Q: How does a small protein hold a surface that mixes exposed aromatic rings, aliphatic patches, charged side chains and open backbone? That is the problem posed by this site on an HNH endonuclease domain-containing protein from Eubacteriales.

The target is: MATKYWKEIIENSKLTDIYTGEGFNNSNYEKLGNVSIDHFMPWSFIGHDKLWNLVPTFKNVNSSKSDNLPSLEKYFESFKEMQFKGVDFMRKRKNGTKYLEDYLDVNKELDLKGICSINGVINRERFYRDIDNTIKPIYQIAYNQGYGEWEYRNRGLEYKEIIREEMPIYK

The starting 63-residue minibinder is: VPPTPEQRELRAERRQEHREYKAERRAERRAAGEPTSEEEREERRAAIAAGDENYISFDPDAI

Structure prediction before any mutation:
Amino acid sequence: MATKYWKEIIENSKLTDIYTGEGFNNSNYEKLGNVSIDHFMPWSFIGHDKLWNLVPTFKNVNSSKSDNLPSLEKYFESFKEMQFKGVDFMRKRKNGTKYLEDYLDVNKELDLKGICSINGVINRERFYRDIDNTIKPIYQIAYNQGYGEWEYRNRGLEYKEIIREEMPIYK
Amino acid sequence: VPPTPEQRELRAERRQEHREYKAERRAERRAAGEPTSEEEREERRAAIAAGDENYISFDPDAI
Repeated sequence: MATKYWKEIIENSKLTDIYTGEGFNNSNYEKLGNVSIDHFMPWSFIGHDKLWNLVPTFKNVNSSKSDNLPSLEKYFESFKEMQFKGVDFMRKRKNGTKYLEDYLDVNKELDLKGICSINGVINRERFYRDIDNTIKPIYQIAYNQGYGEWEYRNRGLEYKEIIREEMPIYK
Repeated sequence: VPPTPEQRELRAERRQEHREYKAERRAERRAAGEPTSEEEREERRAAIAAGDENYISFDPDAI
């Protein structure tokens, strides 16, 4: 479901990866790997594949992130915008209500039939607030459980996974 | 703040659960006849050869 959801959105929208800022095109697939679905809050913490926690990225970026927490300062605004764009697109599609059931976690009062109707609207400011209230508390819990923070480092000598998993002094 | 030994062990257990979950999902996709990563790469090459600029290269097993 998640792959089909995000594939349809990317095919019909000009999106950029929230971590690298790079577009989803053939040149970038060769450099960064095929499109992969990232768990913004890592699966090892969240334990599910609900769409409100999923964004597209590149395979190599996703592998670099691993099960770490993405920096909220760097990525959270872009994450919320990506989520809004996905919902705003999919509510207009066949089976939009089925896909968007996951977002009842974010807002239990979300009128799926209303927003998916031909004249339906979705409030960007309310959606952002609902994502804030969903992600920020569980991010704090994961952080307090010892999950590390992660930032993407483009071609840098400081590949965080390598440094954290291996003593970086001698290779 | 560095994780405690107990936090590291719990996270390792959760990573193992995730690997098992992904393996189950892969097996389900194979049983359903969904394309493998190699089949998806072949489709990408065909789309590029046909000039389909909108083709999206997904790894079907990368979630």

A: It has to cover nonpolar surface while finding partners for the polar groups it takes out of water. Every structure and every shift in binding here is a computed prediction, with no measurement to confirm it. Swaps are always in the binder, and each mutant is compared with the template, the best design so far.

Q: Is the P3Y+Q7S mutant worse at binding than the starting template?

A: Yes, it is predicted to be worse. In the template, P3 rests on target G146, while Q7 in helix 1 touches target Q145 and hydrogen-bonds to the backbone of target N144. Serine may be too short for that bond, but the mutant has no reliable bound model to show which swap matters.

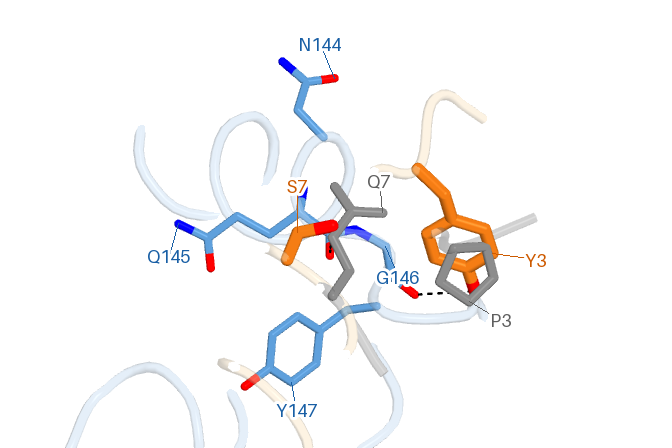
P3Y+Q7S beside target N144, Q145, G146 and Y147, with old side chains gray, new ones orange and target residues blue. The close-ups each come from a single predicted structure, whose polar contacts are dashed; the text follows the consensus of the predictions, so the two can differ.

Q: Does R41S+D59V raise binding?

A: It doesn't; predicted binding is about flat, so the template stays. S41 in helix 2 gains a hydrogen bond to target N34. In the binder's tail, V59 keeps the backbone pairing with target V35 and adds packing on target N34, S36 and K59. Losses elsewhere, including binder A62's hydrogen bond to target S36, may offset these gains.

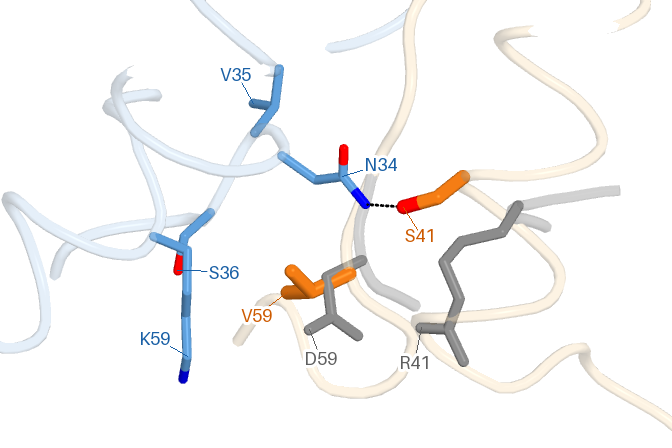
R41S+D59V with target N34, V35, S36 and K59.

Q: Will R14Q+R25H let the binder engage more strongly?

A: No, far less strongly, by prediction. Both arginines sit in helix 1: R14 touches target S44 and hydrogen-bonds to target Q145, and R25 forms a salt bridge with target D49. The replacements give up reach and charge, a plausible cause, although the mutant's placement is uncertain.

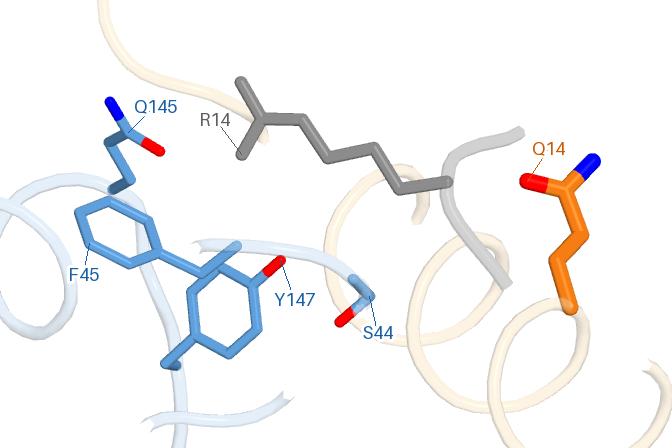
R14Q overlaid on the template's pose, near target S44, F45, Q145 and Y147.

Q: Does I48Y+F58I weaken or strengthen the grip?

A: It strengthens the predicted grip, and this mutant becomes the template. In the tail, I58 keeps phenylalanine's contacts with target T3, K7, V35 and I37 but loses target W6 and I10. Y48 in helix 2 only grazes target N26, where isoleucine packs. Binder I56 gains a backbone hydrogen bond to target K7, while backbone pairing with target V35 disappears. The tail seems to resettle, though these contacts don't clearly explain the gain.

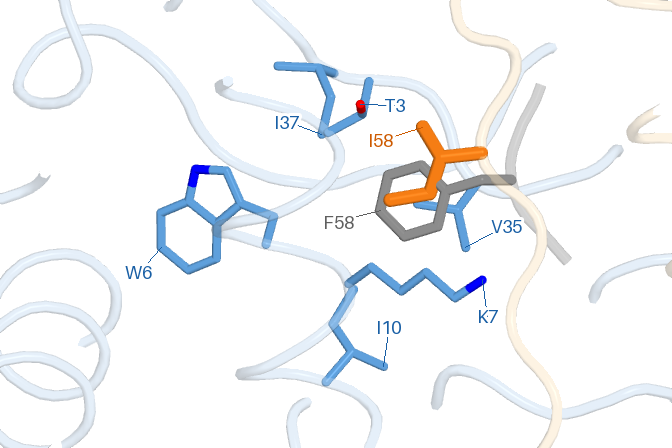
F58I among target T3, W6, K7, I10, V35 and I37.

Q: Does E17L+H18I+I56E+I58T improve affinity?

A: No, predicted affinity drops sharply. Binder E17 and H18 lie against target W43, while binder I56 and I58 cover a patch that includes target I10, V35 and I37. Putting polar groups on that greasy patch is probably costly, but with four swaps and no dependable pose, the cause stays open.

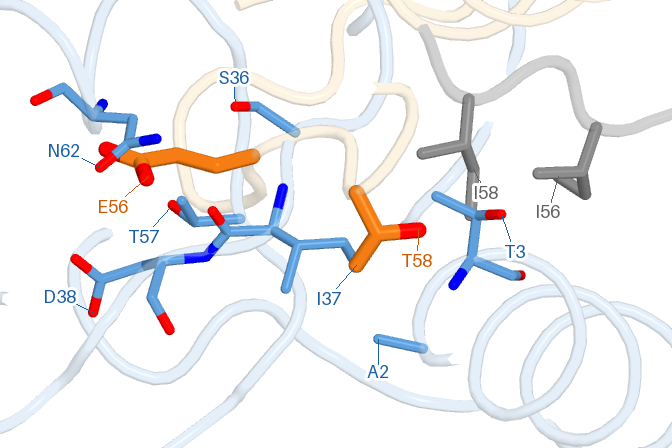
I56E+I58T overlaid on the template's pose, with target T3, S36, I37 and D38 among the residues drawn.

Q: Is R15Y+I56D worse at binding than the template?

A: Yes, it is predicted to be far worse, with no trustworthy pose. Tyrosine cannot replace the salt bridge from R15 in helix 1 to target D67. Aspartate also brings a negative charge to where I56 touches target I10 and E11, so either swap could be responsible.

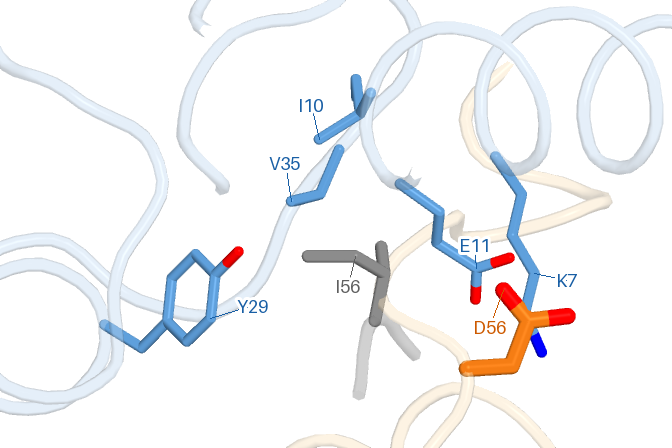
I56D overlaid on the template's pose, near target K7, I10, E11, Y29 and V35.

Q: Say whether R15I+I56L raises binding.

A: It doesn't; it greatly lowers predicted binding. Position 56 stays hydrophobic this time, yet the binder again finds no convincing placement. That casts suspicion on losing the bridge to target D67, although leucine's different branching may also fit poorly.

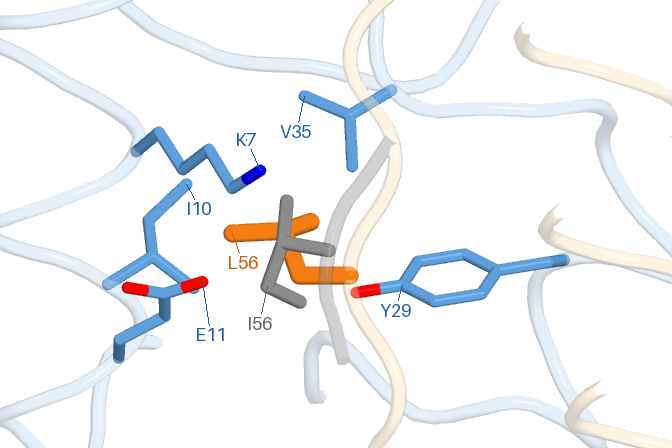
I56L with target K7, I10, E11, Y29 and V35.

Q: Will Y21E+I58V make the binder engage more strongly?

A: No, it is expected to engage much less strongly. Y21 in helix 1 leans on target W43 and hydrogen-bonds to target D49, an acid likely to repel glutamate. Valine also trims the side chain facing target V35 and I37. The mutant's geometry is too uncertain to separate these effects.

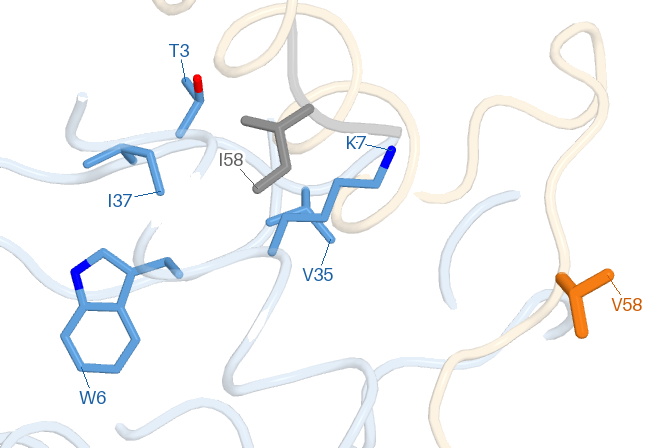
I58V overlaid on the template's pose, among target T3, W6, K7, V35 and I37.

Q: Does H18Y+Y48L loosen or tighten the hold?

A: It loosens the predicted hold greatly. Binder H18 rests on target W43, and Y48 merely brushes target N26. These modest contacts don't explain so large a loss, and no credible complex emerges.

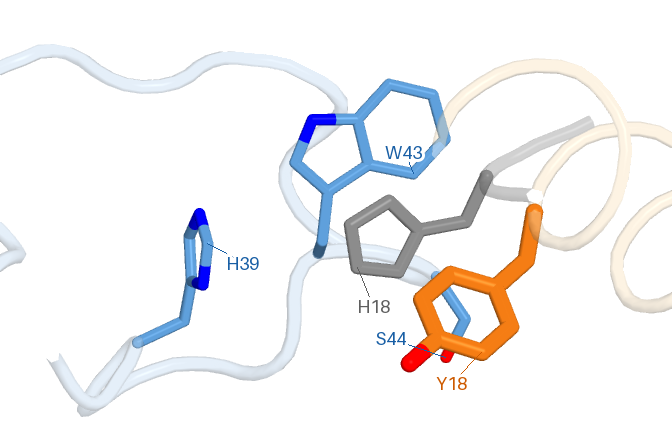
H18Y overlaid on the template's pose, beside target H39, W43 and S44.

Q: Is affinity improved by Y21Q+A62Y?

A: No, computed affinity falls steeply, and the pose is unresolved. Glutamine removes the ring lying against target W43 and D49. In the tail, A62 only skims target S36 and I37, and there may be no room for tyrosine. Either change could account for the fall.

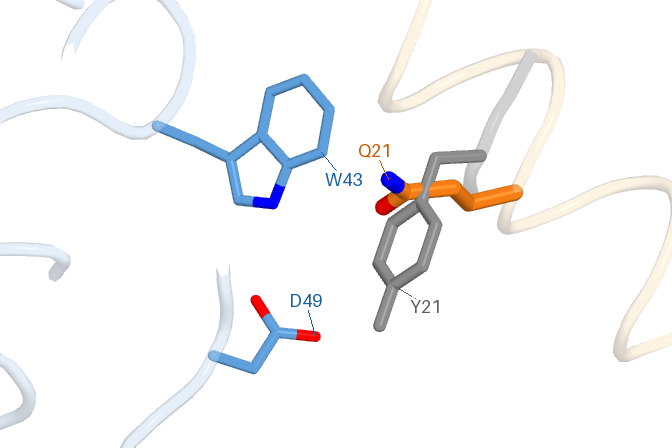
Y21Q overlaid on the template's pose, beside target W43 and D49.

Q: Is the R41E+I56V mutant a worse binder than the template?

A: No, it is predicted to be better, and it becomes the template. V56 keeps isoleucine's beta branching and its contacts with target K7, I10 and E11, trades target Y29 for V35, and adds a backbone hydrogen bond to target E11. Binder E41 hardly reaches target N34, but nearby R45 gains a salt bridge to target E30, and binder D59 regains backbone pairing with target V35. The smaller valine may seat the tail better, though neither swap is tested alone.

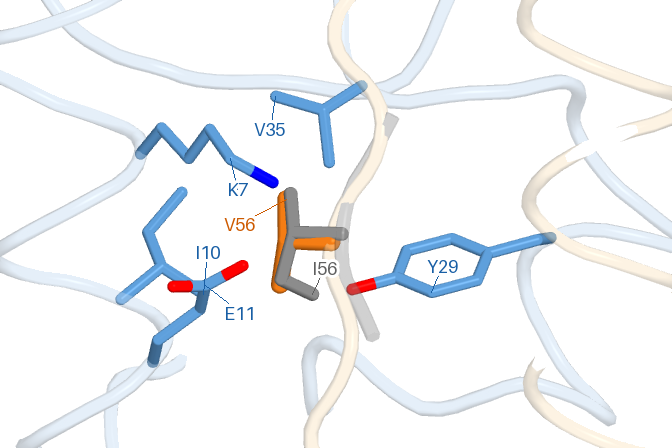
I56V with target K7, I10, E11, Y29 and V35.

Q: Does Y21K+Y55F raise binding?

A: It does in the prediction, and both swaps join the template. K21 still lies against target W43, presumably through its long hydrocarbon stem, but loses tyrosine's hydrogen bond to target D49. Its positive charge may suit that acidic neighbour better than glutamate or glutamine would. In the tail, F55 only grazes target K7, E11 and Y29, as tyrosine does.

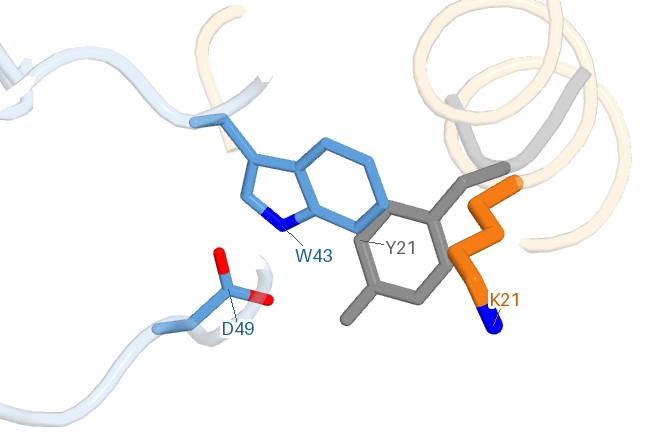
Y21K beside target W43 and D49.

Q: Will V1A+R11E+H18Q+F55L let the binder engage more strongly?

A: No, far less strongly, according to the prediction, and without a reliable pose. R11 in helix 1 forms a salt bridge with target D67, hydrogen-bonds to its backbone and to target N68, and lies on target Y147. Reversing that charge is a likely culprit. However, H18Q also removes a ring from beside target W43, and the lightly touching V1 and F55 change too.

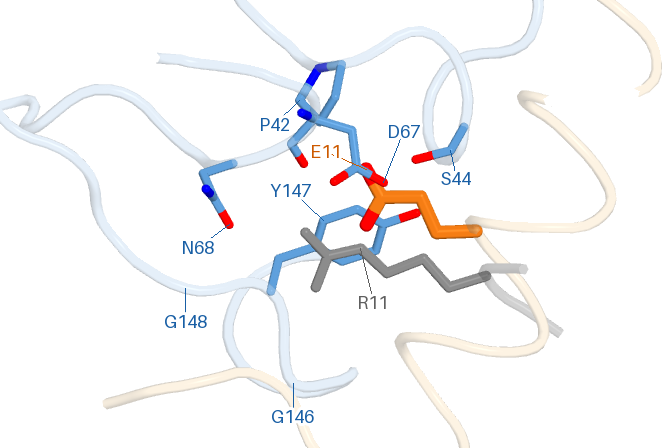
R11E overlaid on the template's pose, with target residues including D67, N68 and Y147.

Q: Does P2E+Q7H+H18Y+E40M weaken or strengthen the grip?

A: It strengthens the modelled grip, giving a new template. Y18 keeps histidine's contact with target W43 and also reaches target H39. H7 touches target Q145 as glutamine does, position 2 still has no lasting contact, and position 40 still just brushes target N34. Binder V1 gains packing on target Y143 and N144.

The larger ring at 18 may help, but it cannot take sole credit. Since H18Y also appears in H18Y+Y48L, that earlier loss may reflect Y48L or the different surrounding sequence.

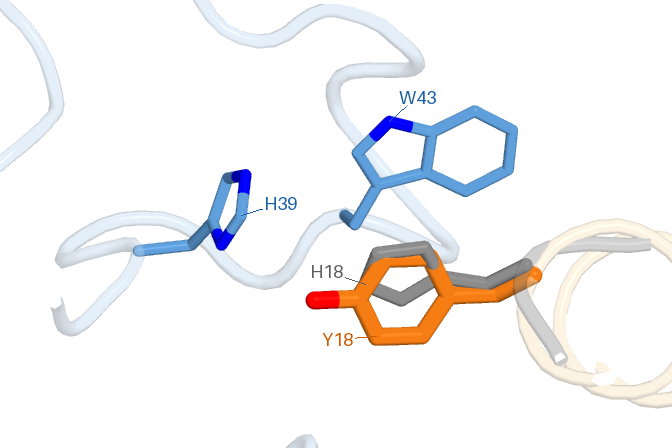
H18Y beside target H39 and W43.

Q: Does R11I+I63Y improve affinity?

A: No, predicted affinity drops a long way. I11 packs against target Q145, G146 and Y147 but loses arginine's salt bridge and hydrogen bond to target D67. At the tail's tip, Y63 leaves target I37 for H39 and D49, while binder Y18 loses its own contact with target H39. The new packing apparently cannot repay these losses.

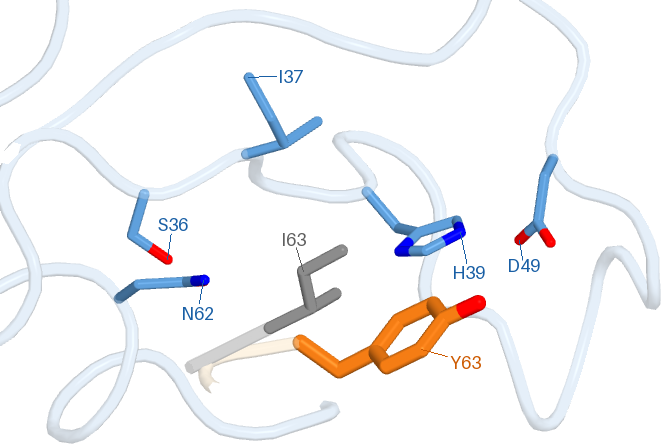
I63Y with target S36, I37, H39, D49 and N62.

Q: Is P3A+R15I+Y48F+D59L worse at binding than the template?

A: Yes, it is predicted to be far worse, with no dependable placement. It removes the salt bridges from R15 to target D67 and from D59 to target K59, and alters the side chains resting on target G146 and N26. Lost charge pairing is a reasonable explanation, consistent with the other R15 mutants, though none isolates that position.

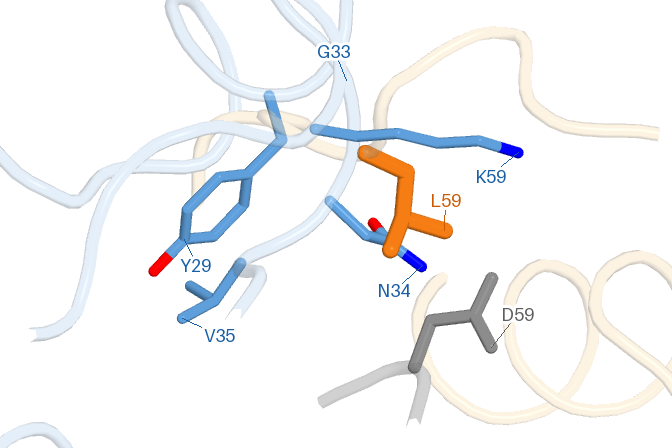
D59L overlaid on the template's pose, near target Y29, G33, N34, V35 and K59.

Q: Which design comes out best overall?

A: The one carrying P2E+Q7H+H18Y+Y21K+E40M+R41E+I48Y+Y55F+I56V+F58I. It is predicted to bind far better than the start, and its interface is modelled with confidence.

Its sequence is: VEPTPEHRELRAERRQEYREKKAERRAERRAAGEPTSEEMEEERRAAYAAGDENFVSIDPDAI

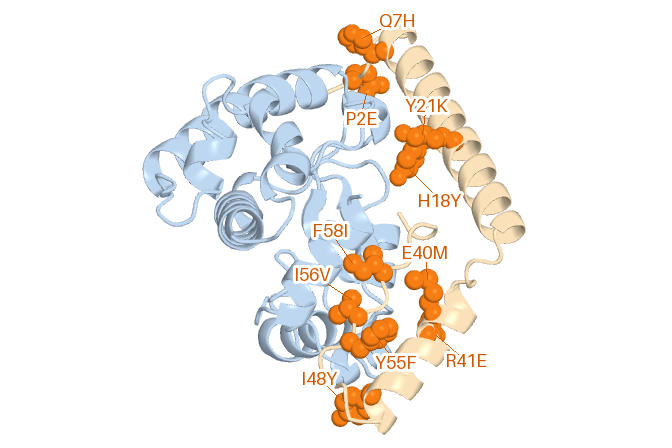
The whole final complex, with the target pale blue, the binder pale orange and side chains that differ from the start as orange spheres.

Q: What does this target want from a binder?

A: The predictions favor long, positive side chains facing the target's acids. On helix 1, R11 and R15 pair with target D67, and in the final model K21 and R25 pair with target D49. On helix 2, R44 and R45 pair with target E30. Binder E17, Y18 and K21 together cover target W43, with the ring at 18 extending to target H39.

In the tail, they favor compact, branched hydrophobic residues: valine at 56 against target I10 and V35, and isoleucine at 58 against target W6, V35 and I37. Binder D59 adds backbone pairing with target V35 and a salt bridge to target K59, although one mutant tolerates valine there.

They disfavor mutants that strip arginines from helix 1, put an acid at 11, 21 or 56, or place tyrosine at 62 or 63. Because the swaps always come in groups, each of these preferences remains an inference.